The target is an acyl carrier protein from an Eisenbacteria bacterium, and the binder is a nanobody.

Target sequence: MDDVLTQQVFSALAKVKPGVGEGLTAERTLESLGLDSLDTITLLFELEDQVGVSIPDEEARSARTVGDVIECIRRLKRVVAAGP

Starting nanobody: QVQLVESGGGLVQAGGSLRLACIASGRTFGLTIMAWFRQAPGKEREFVAAIRPRGRSTYYGESVKGRFTISRDNAKNTVYLQMNRLKPEDTAVYFCAAALRGQYRSGGDGFERFWGQGTQVTVSS

Predicted structure:
């Protein structure tokens, strides 16, 4: 939880839903944080702006928890960094 | 403030196509997302599609992916929803929605959300 990416995701969540920052853990579901569908899409776009990766539609639809989002972005950044 | 006005709804036969438009006006600088939602009678509002006003990222609801296409014309502050291979279950009031990134102030950050009045789409069998 101390890595930069985790903090970036937590920061984006707090921007999309002010007041959500207390009690954030990777195990929290996006639904339990009170995010509706518009909030969720807003979060995805905010994360693309902050971390520079585009989250594929299928992965966005399958993410259920904050941890799912973090791991999805970590995987995407690793692929970009590895190159061919 | 931002106002959203939908147009292009109507009655169409199953298998047909329809194109919705949503025009944003007012203080549209800073919009981060425009989206379509729909609501059939007695059902919860359902996400249909979203697009970033700047950039190319799009997302689709599972029930419409492959049939609907969202696009934008930034010069007109307009977002379109091209609906192909329409089915009776696509019958709903379609709402345009937008989010605007708020300015930093004492008390926190957030996104201000705007909704249009809706346009009826009816797909007959």

The site is mostly helical, with a hydrophobic patch (Leu38, Ile41, Phe45) bordered by acidic residues and by Lys15. Both chains are numbered sequentially, without antibody numbering, and every swap is in the binder. All structures and all gains, losses and ties here are computed, not measured.

Binder Ser57 in CDR2 rests against target Phe45 and hydrogen-bonds to Glu48. Would swapping serine 57 to tryptophan make the binder better?

Prediction: Probably not; it looks worse. The ring reaches target Ile55 and Pro56, but serine's contacts disappear, as do backbone hydrogen bonds made by binder Arg52 and Tyr59. Its bulk probably unsettles these neighbours.

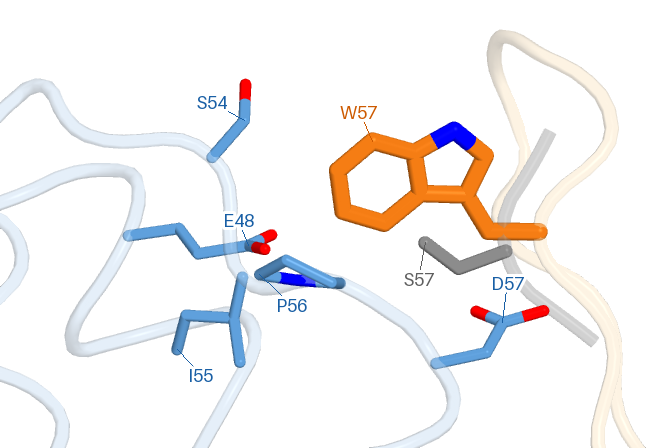
Serine 57 to tryptophan near target Glu48, Ile55 and Pro56, with the old side chain gray, the new one orange and target residues blue. Throughout, dashed lines are the polar contacts of just the one model drawn; the discussion ignores those that don't recur across predictions.

Binder Arg101 in CDR3 forms salt bridges with target Glu46 and Asp49. Would arginine 101 to isoleucine make binding worse or better?

Prediction: Worse. No reliable placement emerges for the isoleucine. A short hydrocarbon cannot pair with carboxylates, which likely explains the loss.

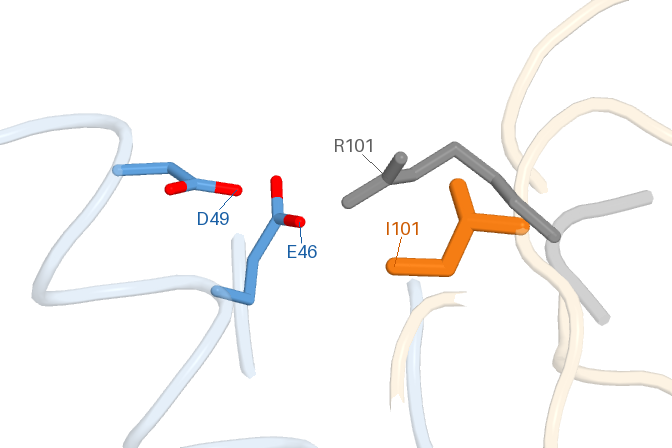
Arginine 101 to isoleucine, with target Glu46 and Asp49.

Binder Tyr104 in CDR3 has no lasting contact with the target. Would tyrosine 104 to glutamate disrupt binding?

Prediction: No, binding looks undisturbed. Glutamate finds no steady partner either, so the position seems peripheral. A salt bridge appears between binder Glu62 and target Arg61, without evident benefit.

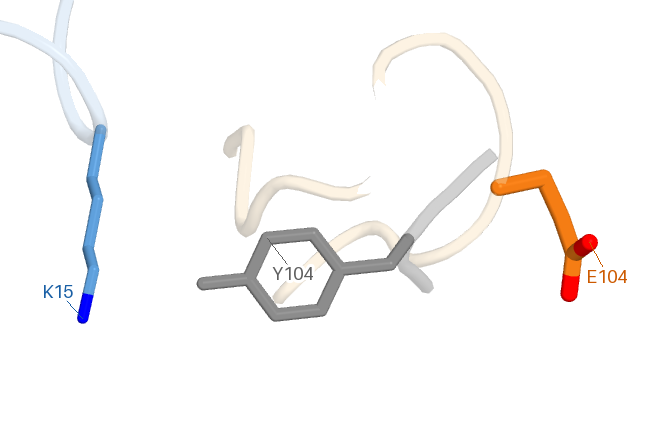
Tyrosine 104 to glutamate, with target Lys15.

Binder Asp109 in CDR3 lies against target Lys15. What is the binding outcome of aspartate 109 to tyrosine?

Prediction: Unchanged binding. Tyrosine keeps that contact and adds a hydrogen bond to target Glu46, which may be worth little if water can satisfy the same groups.

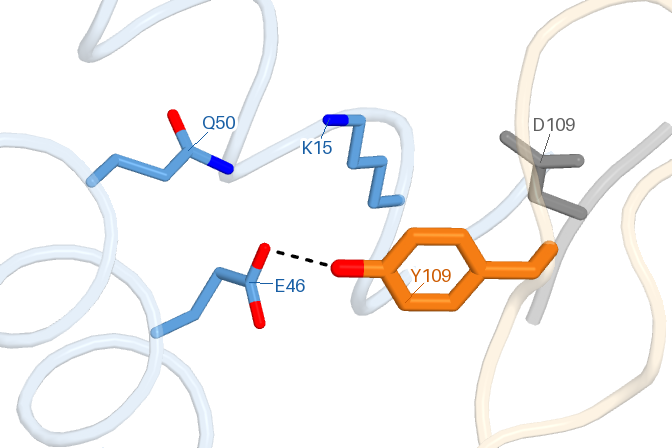
Aspartate 109 to tyrosine, with target Lys15, Glu46 and Gln50.

Binder Gly110 in CDR3 only grazes target Lys15 and Pro18. Would glycine 110 to serine improve the binder?

Prediction: Probably not; it looks unchanged. Serine brushes the same two residues and apparently adds too little to matter.

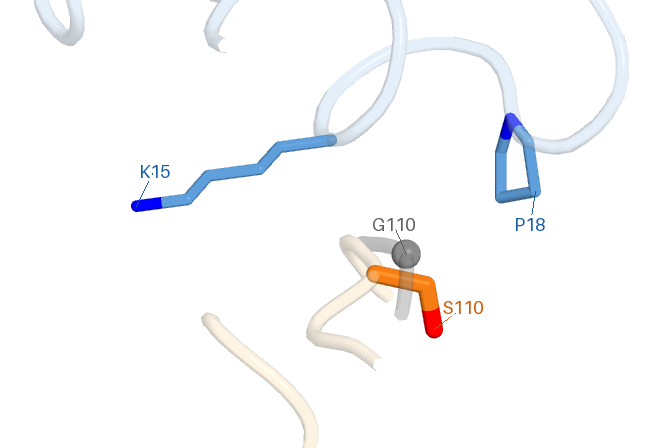
Glycine 110 to serine, with target Lys15 and Pro18.

Binder Asp109 still leans on target Lys15. Hypothetically, would aspartate 109 to glutamate make binding worse or better?

Prediction: Neither better nor worse. The longer acid forms a salt bridge with Lys15, but the cost of shedding water and restraining two flexible side chains may cancel the attraction.

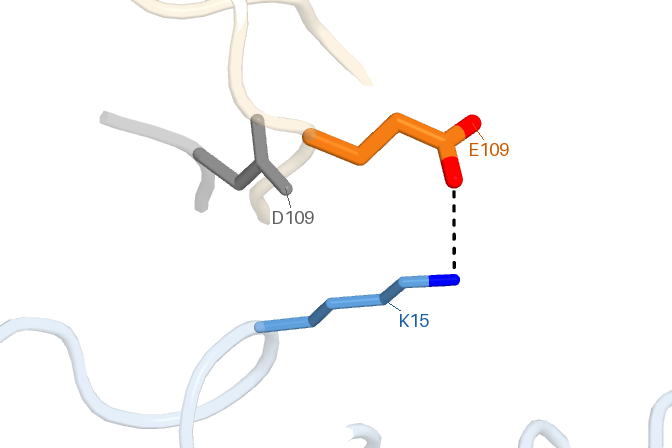
Aspartate 109 to glutamate, with target Lys15.

Binder Arg52 in CDR2 packs against target Phe45, hydrogen-bonds to its backbone and forms salt bridges with Glu48 and Asp49. Would arginine 52 to lysine disrupt binding?

Prediction: No, it enhances binding, and this candidate becomes the running best. Lysine keeps the packing and both salt bridges while giving up the hydrogen bond. Its slimmer tip may fit more easily, though the contacts alone do not account for the gain.

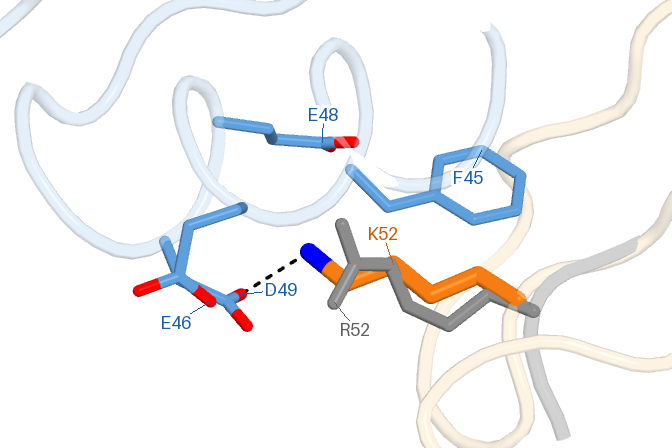
Arginine 52 to lysine, with target Phe45, Glu48 and Asp49.

Binder Arg113 in CDR3 pairs with target Asp36 and Asp39 and packs against Leu38. How does arginine 113 to threonine affect binding?

Prediction: Impaired binding. Threonine keeps the Leu38 contact but loses both salt bridges, suggesting that this acidic pair needs a long, positive partner.

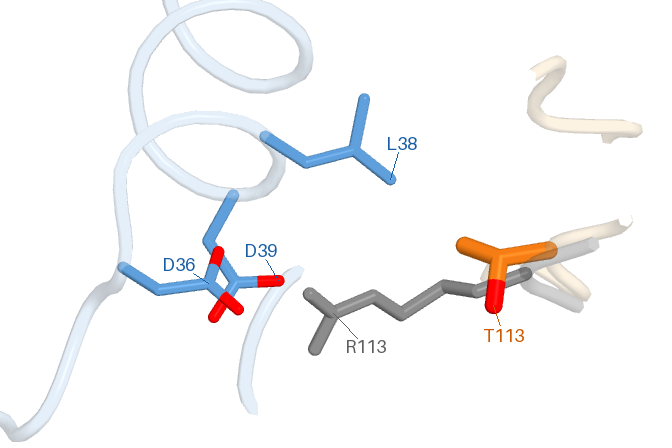
Arginine 113 to threonine, with target Asp36, Leu38 and Asp39.

In the running best, binder Asp109 only skims target Lys15. Would aspartate 109 to valine make the binder better?

Prediction: Probably not; it looks unchanged. Valine makes equally faint contact. With acidic, aromatic and aliphatic side chains faring alike, this position seems to contribute little.

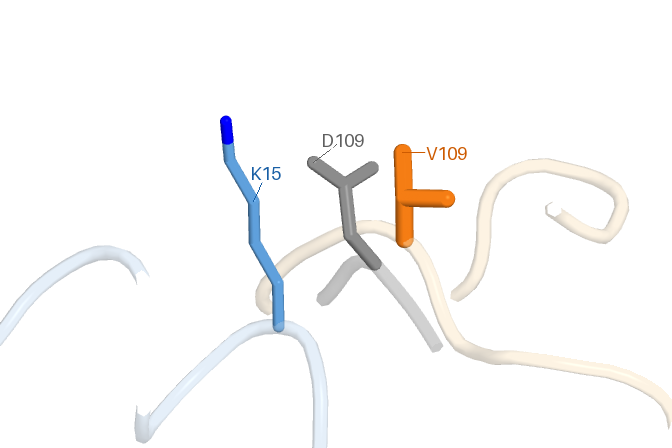
Aspartate 109 to valine, with target Lys15.

Binder Gly110 remains at the fringe of target Lys15 and Pro18. Would glycine 110 to valine make binding worse or better?

Prediction: Worse. Valine settles against Pro18, and binder Ala50 and Tyr59 gain packing on target Phe45 and Ile55, respectively. The contacts offer no explanation, but branching so close to the backbone may strain the loop.

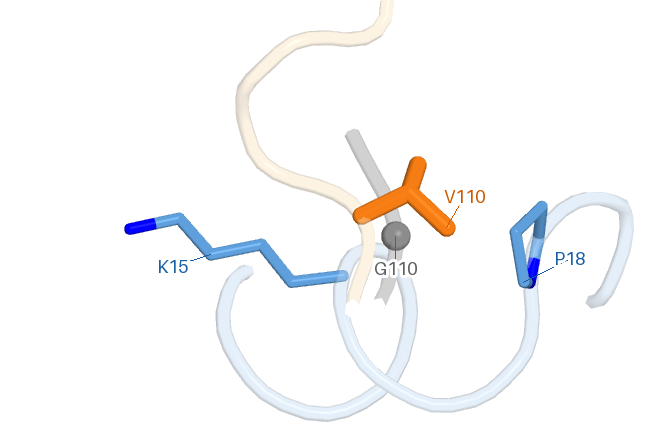
Glycine 110 to valine, with target Lys15 and Pro18.

Binder Asp109 and Gly110 both graze target Lys15, and Gly110 also brushes Pro18. Would aspartate 109 to tryptophan together with glycine 110 to glutamate disrupt binding?

Prediction: Yes, binding is weakened. Tryptophan lies against target Lys15 and Glu46, and glutamate against Pro18. The added packing does not explain the decline, and neither swap can be singled out.

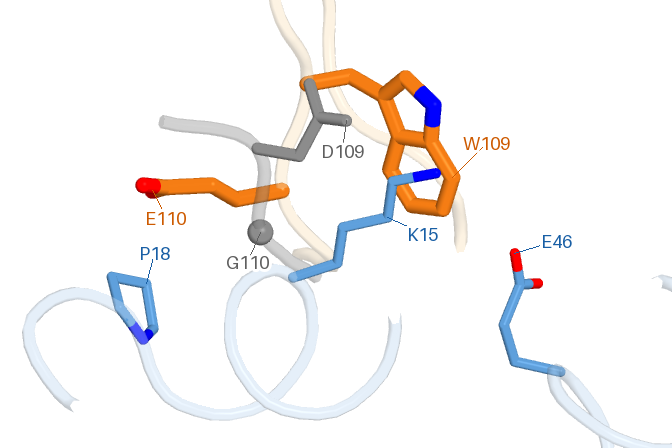
Aspartate 109 to tryptophan and glycine 110 to glutamate, with target Lys15, Pro18 and Glu46.

Binder Ile51 in CDR2 has only marginal contact with target Phe45. What is the binding outcome of isoleucine 51 to tyrosine?

Prediction: Impaired binding. Tyrosine's contact is just as marginal. This position usually faces into a nanobody's core, so a large ring may distort the support beneath CDR2.

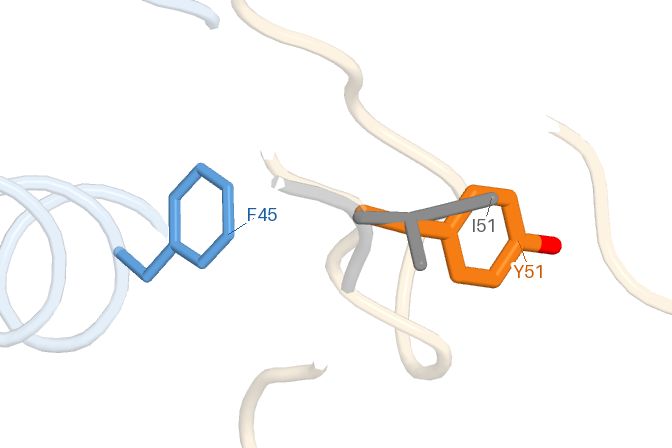
Isoleucine 51 to tyrosine, with target Phe45.

In CDR3, binder Ala99 just reaches target Thr42, while Gly110 skims Lys15 and Pro18. Would alanine 99 to asparagine together with glycine 110 to serine make the binder better?

Prediction: Probably, yes, and this candidate becomes the running best. Asparagine packs against target Leu38 and Thr42 and hydrogen-bonds to Asp39 and Thr42, while serine meets Lys15. The pose shifts, bringing binder Ala35 onto Leu38 and Ile33 onto Thr42, but binder Lys52 loses target Asp49 and binder Ser57 leaves Phe45. Since the serine swap alone was neutral earlier, asparagine is the likelier contributor, although the two may cooperate.

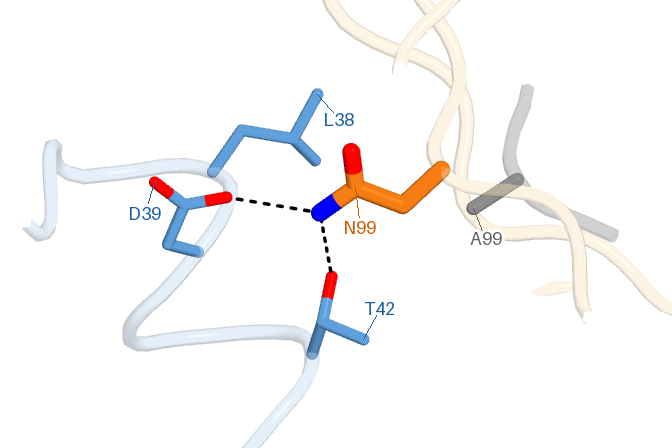
Alanine 99 to asparagine, with target Leu38, Asp39 and Thr42.

Binder Ser110 now rests against target Lys15. Would serine 110 to tyrosine make binding worse or better?

Prediction: Better, giving a new running best. Tyrosine only brushes target Lys15 and Pro18. Elsewhere, binder Glu62 pairs with target Arg61, and binder Asp109 packs against Lys15 while approaching the like-charged Glu46. The benefit may be indirect, as these contacts give no clear cause.

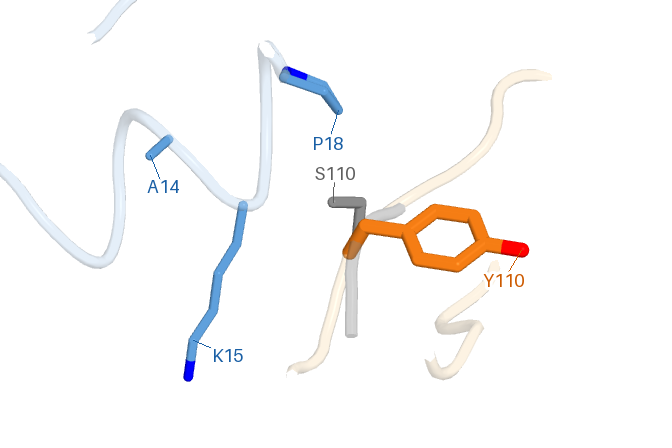
Serine 110 to tyrosine, with target Ala14, Lys15 and Pro18.

Binder Ser57 now makes only slight contact with target Asp57. Would serine 57 to arginine disrupt binding?

Prediction: Yes, binding is severely disrupted. Arginine forms salt bridges with target Glu48 and Asp57, packs against Phe45 and Glu48, and hydrogen-bonds to the Ile55 backbone. However, binder Ile33, Phe37 and Pro53 lose their respective contacts with target Ile41, Asp36 and Phe45. Accommodating arginine may pull the wider interface out of register.

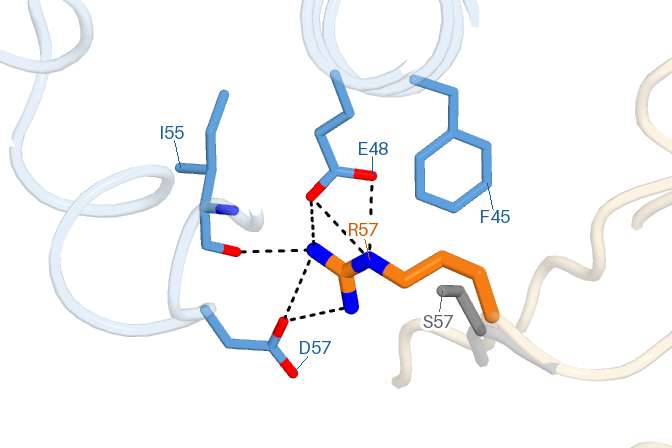
Serine 57 to arginine, with target Phe45, Glu48, Ile55 and Asp57.

Binder Pro53 in CDR2 sits against target Phe45. How does proline 53 to glycine affect binding?

Prediction: Impaired binding. Glycine holds no steady contact, and binder Asn99 stops packing against target Thr42. Proline probably supplies both a nonpolar surface for the aromatic ring and stiffness for the loop.

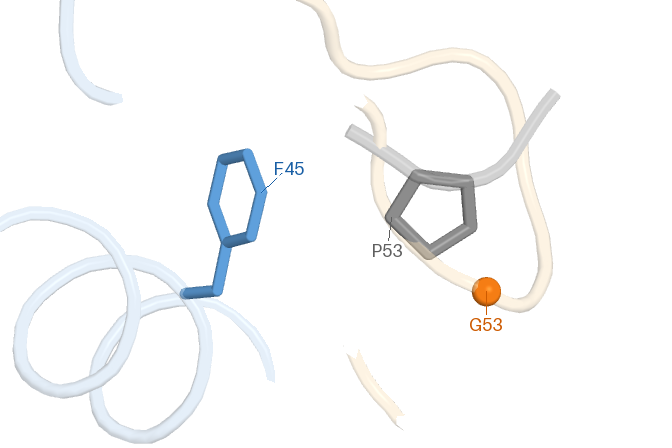
Proline 53 to glycine, with target Phe45.

Binder Ser57 grazes target Asp57, while binder Tyr59 in CDR2 packs against target Ile41 and Asp57 and hydrogen-bonds to the latter. Would serine 57 to arginine together with tyrosine 59 to phenylalanine improve the binder?

Prediction: Probably not; it looks worse, though less so than arginine alone. Arginine again pairs with target Glu48 and Asp57. Phenylalanine loses the hydrogen bond but extends its packing to target Ala60 and Arg61. Binder Lys52 loses its Glu48 salt bridge, perhaps through competition with arginine, and binder Pro53 and Asn99 lose packing on Phe45 and Thr42.

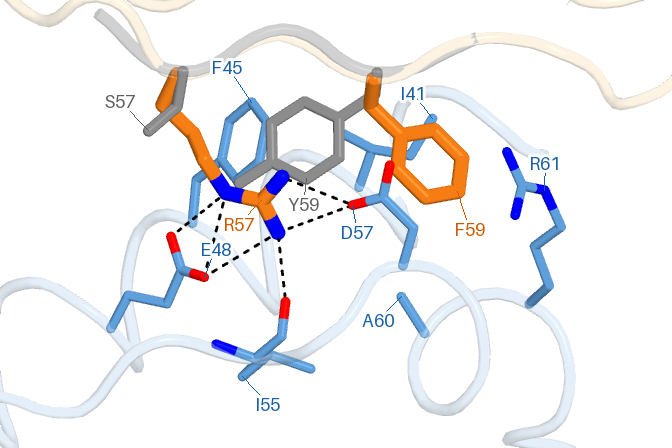
Serine 57 to arginine and tyrosine 59 to phenylalanine, with target Ile41, Glu48, Asp57 and Arg61.

Binder Ser57 skims target Asp57, while binder Asn99 touches target Leu38 and hydrogen-bonds to Asp39 and Thr42. Would serine 57 to arginine together with asparagine 99 to valine make binding worse or better?

Prediction: Neither better nor worse, so the running best stands. Arginine makes the same contacts as it does alone, and valine keeps only Leu38. Binder Ala50 gains target Phe45 and Lys52 regains Asp49, while binder Ile33 and Ala35 leave Leu38. Valine seems to offset arginine's penalty, perhaps by freeing the binder to settle differently, so asparagine's value may depend on the pose.

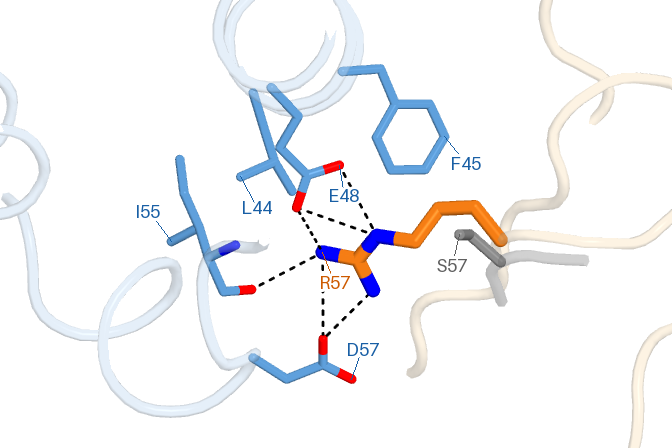
Serine 57 to arginine, with target Phe45, Glu48, Ile55 and Asp57.

The overall best carries arginine 52 to lysine, alanine 99 to asparagine and, by way of serine, glycine 110 to tyrosine. It is predicted to bind far better than the start, with moderate confidence in the modelled interface.

Final nanobody: QVQLVESGGGLVQAGGSLRLACIASGRTFGLTIMAWFRQAPGKEREFVAAIKPRGRSTYYGESVKGRFTISRDNAKNTVYLQMNRLKPEDTAVYFCAANLRGQYRSGGDYFERFWGQGTQVTVSS

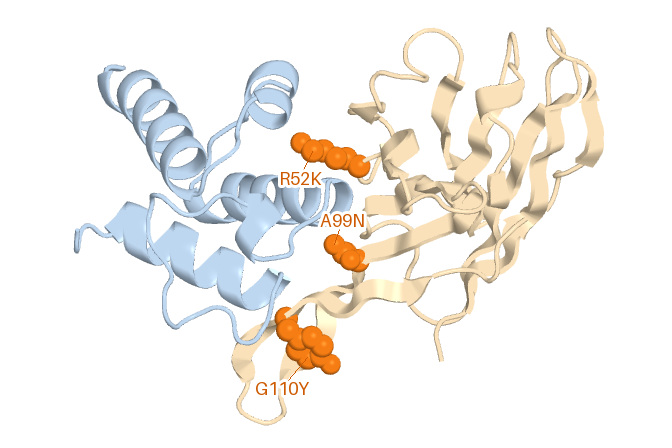
The final complex, with the target pale blue, the binder pale orange and the changed side chains as orange spheres.

For this target, the predictions favor nonpolar cover over Leu38, Ile41 and Phe45, supplied by binder Ile33, Ala35, Phe37, Phe47, Pro53 and Tyr59, with binder Phe111 lying across target Lys15, Val16 and Thr42. They favor positive side chains at the acidic border: lysine at binder position 52 for Glu48, arginine at 101 for Glu46, and arginine at 113 for Asp36 and Asp39. In the final pose, asparagine at 99 suits target Asp39 and Thr42, and tyrosine is preferred at 110, while 104 and 109 appear tolerant.

The predictions discourage removing the charge at binder position 101 or 113, or placing tyrosine at 51, glycine at 53 or valine at 110. Large side chains at 57 are best avoided unless another swap compensates, since even attractive new salt bridges can come at the expense of the surrounding fit.